Mutating a minibinder against adenosylcobinamide kinase

The target is adenosylcobinamide kinase from Coriobacteriia: MILIVGGIASGKRTFAAELGYPARDMADAVIDDRPALRNAQELVRHAEVEDVFPQLMEKDLVIAEEVGSGVVPATHEDRAWRDRAGHLSIRLAEHADTVVRMVCGIPVVLKGDPWVR

The starting binder: SKELEKAYEKLRNKVETSKKFSWFFENIKEYKREQLYQRILRIVSKYFGKYLSKETLEKHASFVLKVLEENKDSDDPREVFLKAVKKFVESLN

A model of the two together, with the target as the first chain:
């Protein structure tokens, strides 16, 4: 499994397409038959990490936004979501074969190799 | 070559049962040539990479891509893919 992380508009989907996963192959925050998934952080707004983690590890490619600080959560539920999103990303990165962080359209490889070559 | 035949059977079983492979073959005409090549290379590398060199895996992916392109009007692209993979594996004997 390839994990791609980064901020909004960092080039995550463009890079996934270069790896052979264009938009057609990519589900948006839903676990279905597609080989890739984006917005993985949204899956844990109302679900536990344990409920989605095994299914995400079966994907070829997973995209998650870096859900960090910077905006004070308005509710306990928002804070809990941010904690679950962080936990999910840590677990995915621990188990993924490849981890890439997108920074200003530049892929920074944190683990493994996104190219088969 | 017994290991290669066993690896082929694992791939064949996954191609026949996996939802991701069903999605791939249902949408196979929608990929750009380079995207399709990268996907084929990942597949053959996953199942045969333990036994074959990088150069041989690239030749395998190129051969399978060529056969898929030559048979793009087939009603059964899954079967075209599997036959191409098998034919290349058999040619290594």

All structures and outcomes here are computed predictions that have not been tested by experiment.

Problem. In the starting binder, the first parent, Lys20 forms a salt bridge with target Asp60, Asn27 touches target Arg24, and Gln35 meets target Gly20 and Pro22. Is Lys20→Asn + Asn27→Glu + Gln35→Tyr neutral for binding?

Solution. No, it is predicted to be very detrimental. Binder Glu27 pairs with target Arg24, but binder Glu30 stops doing so, and the bridge to target Asp60 disappears. The net loss of charge pairing may contribute. The parent stays until a candidate beats it.

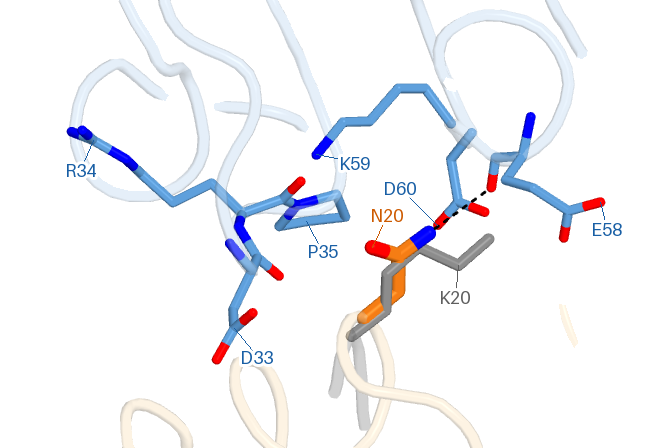
Lys20→Asn near target Pro35 and Asp60, with the old side chain gray, the new one orange and target residues blue. The close-ups each come from a single predicted structure, whose polar contacts are dashed; some don't hold up in repeat predictions, and the text doesn't count them.

Problem. Binder Glu30 pairs with target Arg24, Gln38 touches target Trp115, Arg39 pairs with target Asp25, and Arg42 hydrogen-bonds to the target backbone at Leu19 and Pro114. Could you tell me whether Glu30→Ala + Gln38→Arg + Arg39→Lys + Arg42→Val improves affinity?

Solution. No, predicted affinity drops. Binder Lys39 keeps its bridge and Arg38 bonds to the backbone of target Glu18, but Ala30 and Val42 cannot make their predecessors' polar contacts, probably the greater effect.

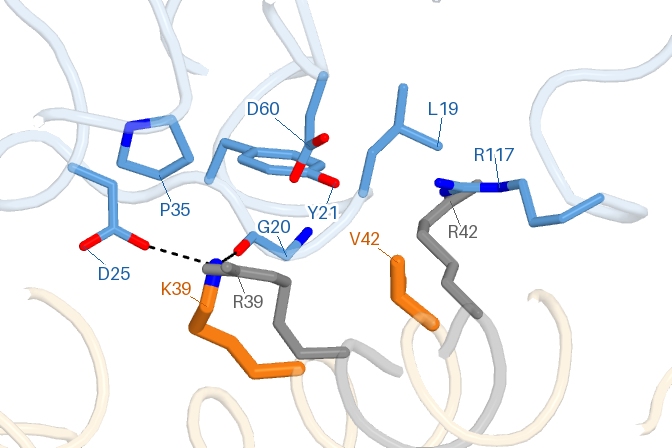
Arg39→Lys + Arg42→Val near target Leu19, Tyr21 and Asp25.

Problem. Binder Tyr31 hydrogen-bonds to target Asp25, Arg42 holds the target backbone, and Glu58 grazes target Arg117. Does Tyr31→Phe + Arg42→Tyr + Glu58→Tyr improve recognition of the target?

Solution. No, predicted recognition worsens greatly. The binder cannot be placed reliably, so its contacts are unknown. Removing the hydroxyl and guanidinium groups that supply hydrogen bonds is a plausible cause.

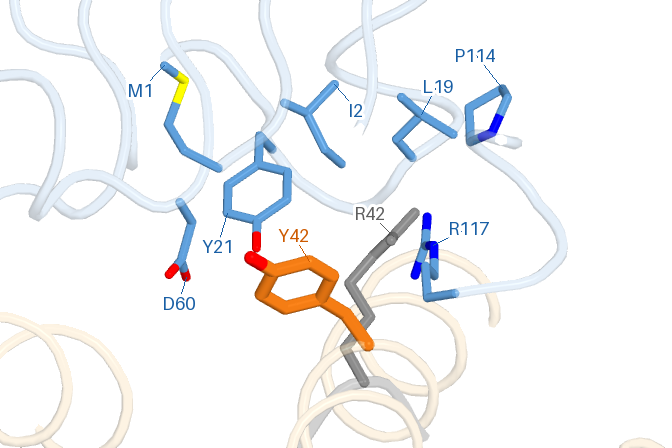
Arg42→Tyr near target Leu19, Tyr21 and Pro114.

Problem. Binder Arg39 pairs with target Asp25, Arg42 bonds to target Leu19 and Pro114, and Ser45 brushes target Val116. What does Arg39→Gln + Arg42→Met + Ser45→Asp do to affinity?

Solution. It lowers predicted affinity sharply, leaving no dependable pose. Losing both arginines and adding an acid probably suits this site, with its aspartates and backbone carbonyls, poorly.

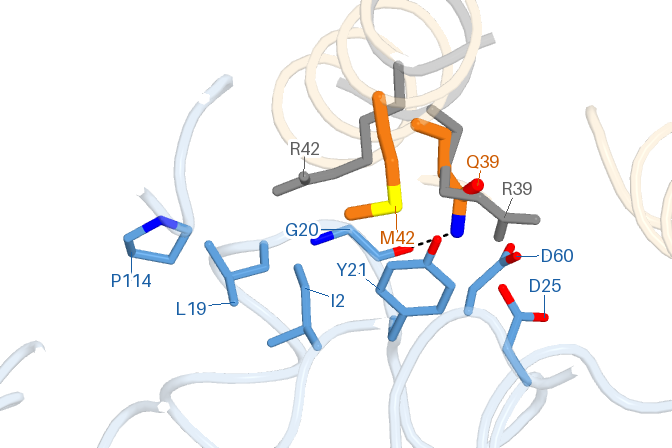
Arg39→Gln + Arg42→Met near target Tyr21, Asp25 and Asp60.

Problem. Binder Gln35 touches target Gly20 and Pro22, Leu41 skims target Val116, Arg42 holds the target backbone, and Lys54 meets target Arg117. True or false: Gln35→Met + Leu41→Met + Arg42→Lys + Lys54→Arg would favor binding.

Solution. False; it is predicted to disfavor binding. Yet binder Lys42 keeps the backbone bonds, Met35 reaches target Ala17, and Arg54 pairs with target Asp113. The contacts do not explain the decline.

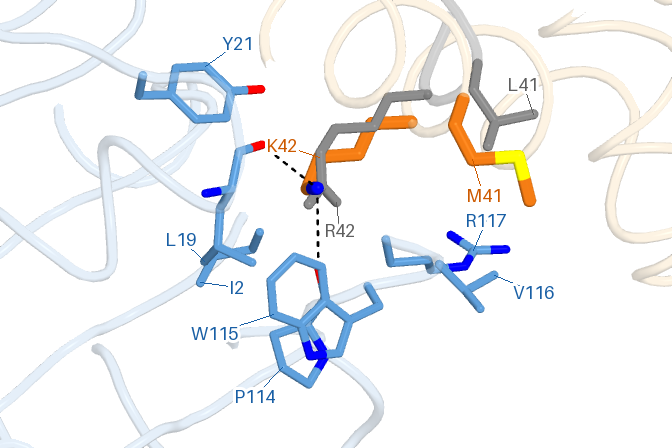
Arg42→Lys + Leu41→Met near target Leu19, Pro114 and Val116.

Problem. Binder Gln38 rests on target Trp115, Glu58 grazes target Arg117, and Lys46 and Lys83 make no lasting target contact. How is binding affected by Gln38→Met + Lys46→Glu + Glu58→Gln + Lys83→Glu?

Solution. Positively, in the prediction. Binder Met38 keeps target Trp115 and adds target Leu19 and Gly20, while the other three gain no contacts. A flexible nonpolar chain plausibly suits this patch, though the charge changes may also matter. This candidate becomes the parent.

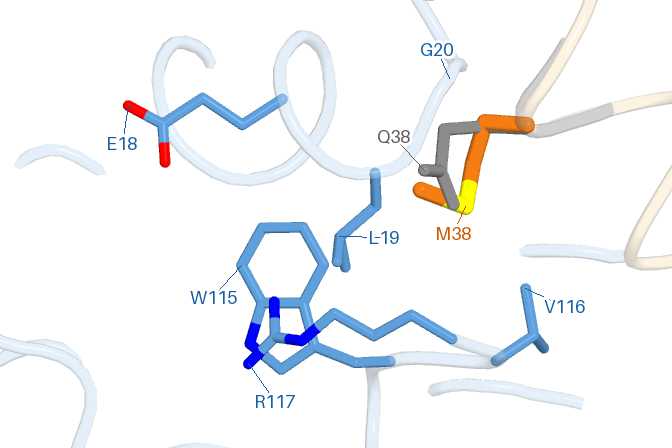
Gln38→Met near target Leu19, Gly20 and Trp115.

Problem. Binder Lys20 and Glu30 pair with target Asp60 and Arg24 respectively, and Leu41 now lies against target Val116. Is Lys20→Thr + Glu30→Asp + Leu41→Glu a neutral change?

Solution. No, modelled binding suffers badly. Both salt bridges vanish, and binder Glu41 hardly reaches target Val116. The new aspartate may be too short for its partner, and glutamate is a poor match for valine.

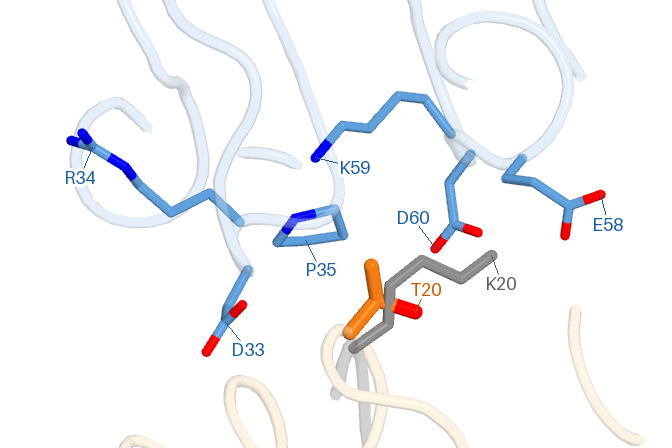
Lys20→Thr near target Pro35, Glu58 and Asp60.

Problem. Binder Lys19 touches target Asp33, and Lys20 pairs with target Asp60. Binder Trp23 lies against target Arg24, Arg34 and Pro35 and bonds to target Asp25. Does Lys19→Tyr + Lys20→Arg + Trp23→Glu confer better recognition?

Solution. No, predicted recognition is far worse. Binder Tyr19 and Arg20 keep those partners, but Glu23 has no stable contact, which points to the missing indole ring.

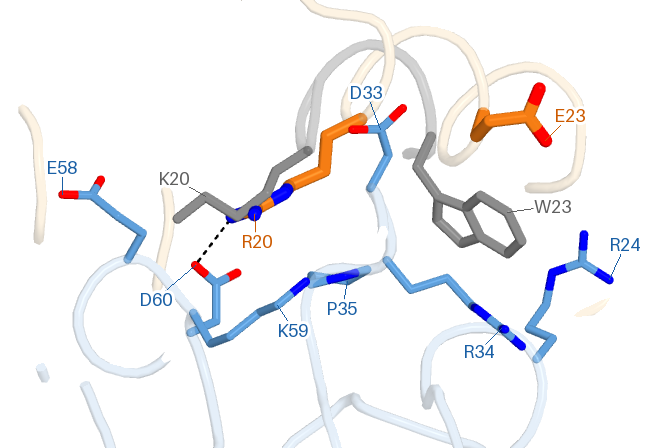
Lys20→Arg + Trp23→Glu near target Arg24, Pro35 and Asp60.

Problem. Binder Tyr31 touches target Pro22 and Asp25, Met38 covers target Leu19, Gly20 and Trp115, and Arg42 holds the target backbone. What does Tyr31→Asp + Met38→Lys + Arg42→Trp do to affinity?

Solution. Computed affinity falls steeply, and the pose is uncertain. An acid beside target Asp25, a charge on a nonpolar patch and a bulky replacement for arginine could each contribute.

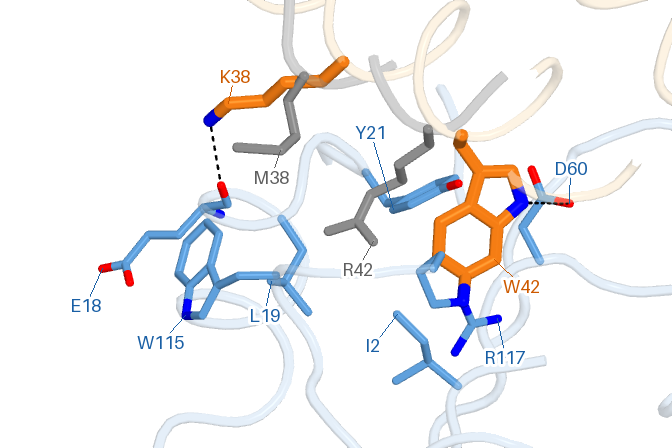
Arg42→Trp + Met38→Lys near target Leu19, Tyr21 and Trp115.

Problem. Binder Lys19 touches target Asp33, Gln35 touches target Pro22, and Tyr31 and Arg39 both engage target Asp25. True or false: Lys19→Glu + Tyr31→Met + Gln35→Leu + Arg39→Lys would favor binding.

Solution. False; predicted binding is much weaker, with no trustworthy placement. Altering both of these partners of target Asp25 may be responsible.

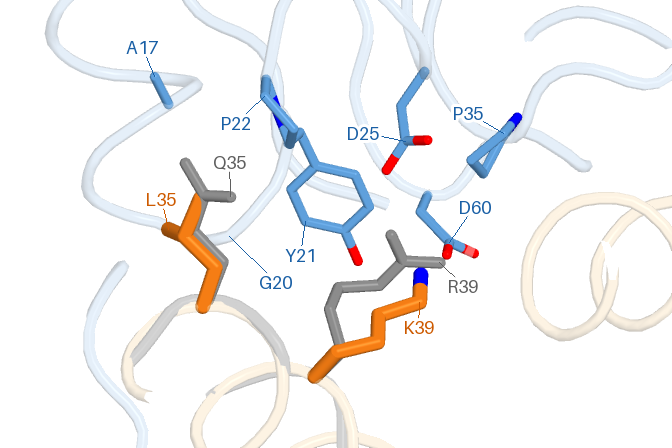
Arg39→Lys + Gln35→Leu, laid onto the parent's pose, near target Pro22 and Asp25.

Problem. Binder Glu30 pairs with target Arg24, Tyr31 bonds to target Asp25, and Met38 spans target Leu19, Gly20 and Trp115. How does binding respond to Glu30→Met + Tyr31→Phe + Met38→Ile?

Solution. Negatively, as modelled. Binder Met30 and Phe31 retain their packing but lose the salt bridge and hydrogen bond. Binder Ile38 touches only target Gly20, probably because the branched chain lacks methionine's reach.

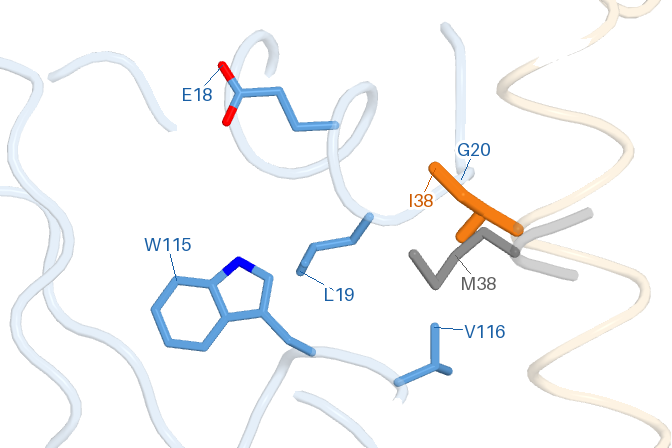
Met38→Ile near target Leu19, Gly20 and Trp115.

Problem. Binder Trp23 sits against target Arg24, Arg34 and Pro35, Asn27 against target Arg24, and Gln35 against target Pro22. Can you say whether Trp23→Asp + Asn27→Asp + Gln35→Val improves affinity?

Solution. No, expected affinity drops greatly. Binder Asp27 and Val35 stay in contact, but Asp23 disengages, as glutamate does there. The nearby target arginines seem to prefer an aromatic face to an acid.

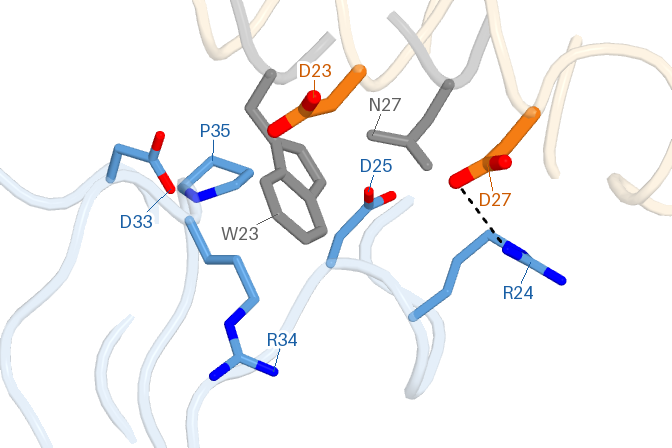
Trp23→Asp + Asn27→Asp near target Arg24, Asp25 and Arg34.

Problem. Binder Asn27 touches target Arg24, while binder Lys72 and Phe88 have no persistent target contact. Is Asn27→Trp + Lys72→Pro + Phe88→Tyr neutral for binding?

Solution. No, it is predicted to be beneficial. Binder Trp27 lies against target Arg24, and Lys19 gains a bridge to target Asp33, although binder Glu30 loses its own. The broad ring plausibly suits arginine, but the other two mutations could act through the fold. All three pass into the new parent.

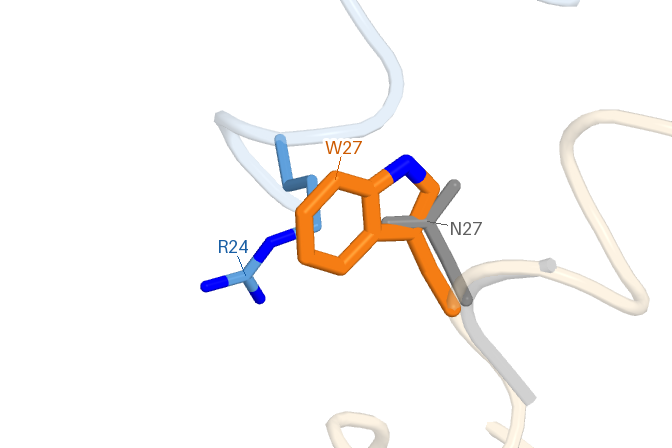
Asn27→Trp beside target Arg24.

Problem. Binder Lys19 pairs with target Asp33, and Arg39 with target Asp25 and Asp60. Binder Arg42 holds the target backbone, and Ser45 brushes target Val116. Does Lys19→Asn + Arg39→Lys + Arg42→Ala + Ser45→Pro improve recognition?

Solution. No, predicted recognition worsens severely, and the binder shifts. The bridges from binder position 19 to target Asp33 and from 39 to target Asp60 go, as do the backbone bonds from 42. Proline may also distort the helix.

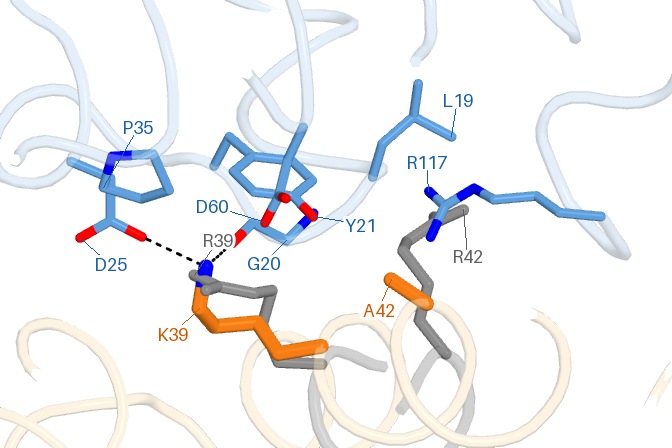
Arg39→Lys + Arg42→Ala near target Tyr21, Asp25 and Asp60.

Problem. Binder Lys20 engages target Pro35, Glu58 and Asp60, Glu26 has no regular target partner, and Lys54 touches target Arg117. What does Lys20→Arg + Glu26→Lys + Lys54→Asn do to affinity?

Solution. It raises predicted affinity. Binder Arg20 keeps only the bridge to target Asp60, and Asn54 still touches target Arg117. Binder Trp23 adds packing against target Asp25 and Asp33 and moves its hydrogen bond to the backbone of target Arg24. That fit, or less repulsion near target Arg117, may help. This candidate becomes the parent.

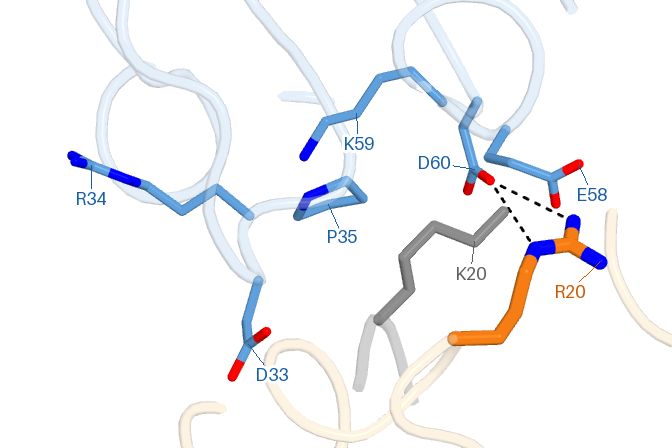
Lys20→Arg near target Pro35 and Asp60.

Problem. Binder Leu41 touches target Val116, Arg42 bonds to target Leu19 and Pro114, and Gln58 skims target Arg117. True or false: Leu41→Gln + Arg42→Gln + Gln58→Phe would favor binding.

Solution. False; the prediction strongly disfavors it. Binder Gln41 bonds to the backbone of target Trp115, Phe58 meets target Val116, and Gln42 bonds to target Leu19 and Tyr21. These apparently cannot replace arginine's charge, packing and reach to target Pro114.

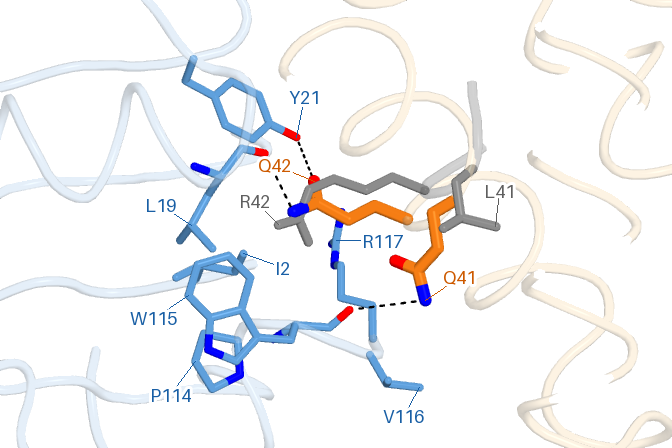
Arg42→Gln + Leu41→Gln near target Leu19, Tyr21 and Trp115.

Problem. Binder Arg20 pairs with target Asp60, Gln35 touches target Pro22, Leu41 meets target Val116, and Arg42 holds the target backbone. How is binding affected by Arg20→Val + Gln35→Tyr + Leu41→Phe + Arg42→Lys?

Solution. Very negatively, by prediction, and no clear pose emerges. Valine cannot form the salt bridge and the new rings may crowd the interface, but the causes cannot be separated.

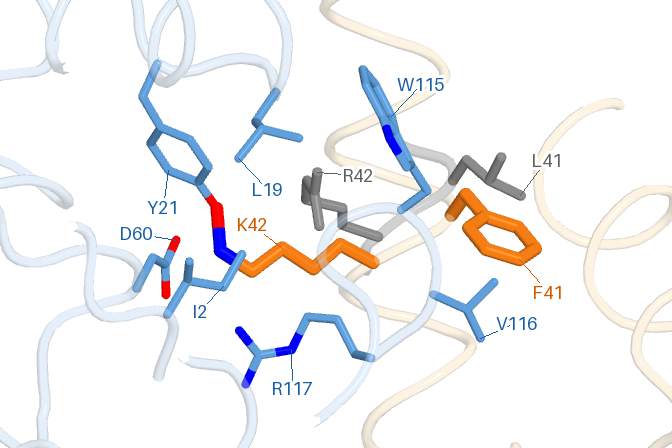
Arg42→Lys + Leu41→Phe near target Leu19, Tyr21 and Val116.

Problem. Binder Trp27 rests on target Arg24, Gln35 on target Pro22, and Asn54 on target Arg117, which binder Gln58 just grazes. Could you tell me whether Trp27→Asn + Gln35→Glu + Asn54→Lys + Gln58→Glu improves affinity?

Solution. No, predicted affinity drops sharply. Binder Glu35 and Lys54 keep the same partners, but Asn27 scarcely reaches target Arg24, and binder Trp23 lets go of it too. Losing aromatic cover on that arginine is a likely factor.

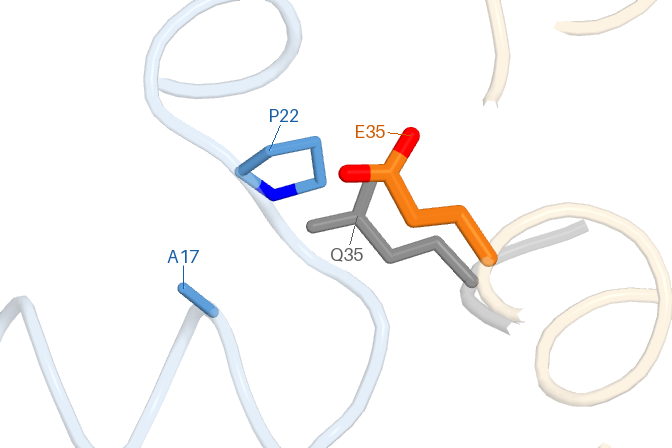
Gln35→Glu near target Ala17 and Pro22.

Problem. Binder Glu30 touches target Arg24, Tyr31 bonds to target Asp25, Gln35 meets target Pro22, and Arg39 bridges target Asp25 and Asp60. Is Glu30→Arg + Tyr31→Phe + Gln35→Asn + Arg39→Tyr neutral?

Solution. No, it is predicted to be highly detrimental, with no reliable docking. The candidate removes a hydroxyl and a positive charge that serve target Asp25, and it may repel target Arg24.

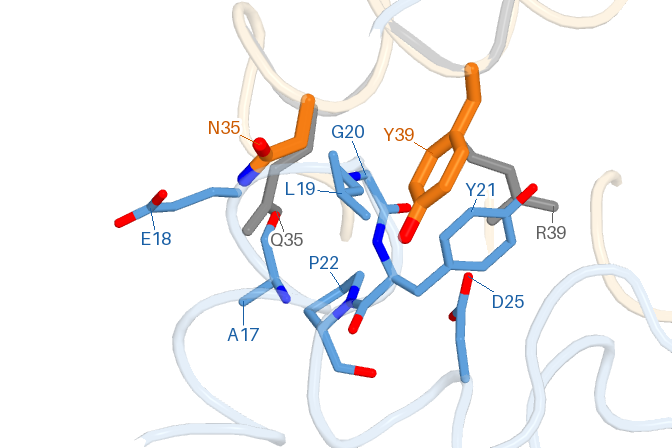
Arg39→Tyr + Gln35→Asn, laid onto the parent's pose, near target Pro22 and Asp25.

The best design carries Lys20→Arg + Glu26→Lys + Asn27→Trp + Gln38→Met + Lys46→Glu + Lys54→Asn + Glu58→Gln + Lys72→Pro + Lys83→Glu + Phe88→Tyr. It has a confidently modelled interface and is predicted to bind far better than the start.

Its sequence: SKELEKAYEKLRNKVETSKRFSWFFKWIKEYKREQLYMRILRIVSEYFGKYLSNETLQKHASFVLKVLEENPDSDDPREVFLEAVKKYVESLN

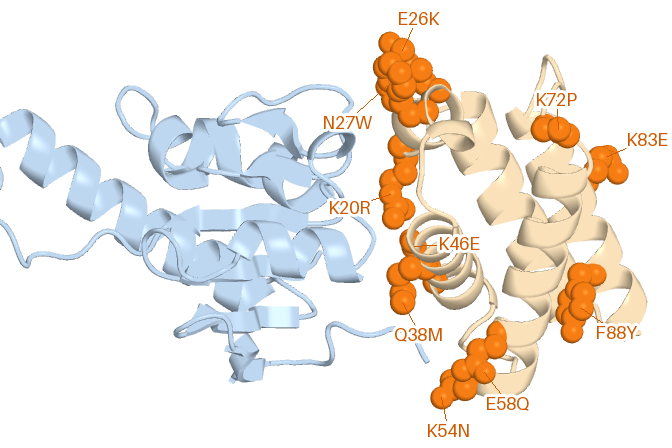
The final complex, with the target pale blue, the binder pale orange and side chains that differ from the start as orange spheres.

Every candidate combines mutations, so preferences at single positions are inferences. The predictions favor arginine at binder position 42, bonding to the target backbone at Leu19 and Pro114, and at 39, bridging target Asp25 and Asp60. They also favor a positive side chain at binder position 20 for target Asp60, and tyrosine at 31 with its hydroxyl on target Asp25.

For packing, they favor binder tryptophans at 23 and 27 around target Arg24, methionine at 38 across target Leu19, Gly20 and Trp115, and leucine at 41 against target Val116. They disfavor candidates that put acids at binder positions 23, 31 or 41, remove the charge at 20, or replace binder Tyr31, Gln35, Arg39 or Arg42, even when lysine stands in for arginine.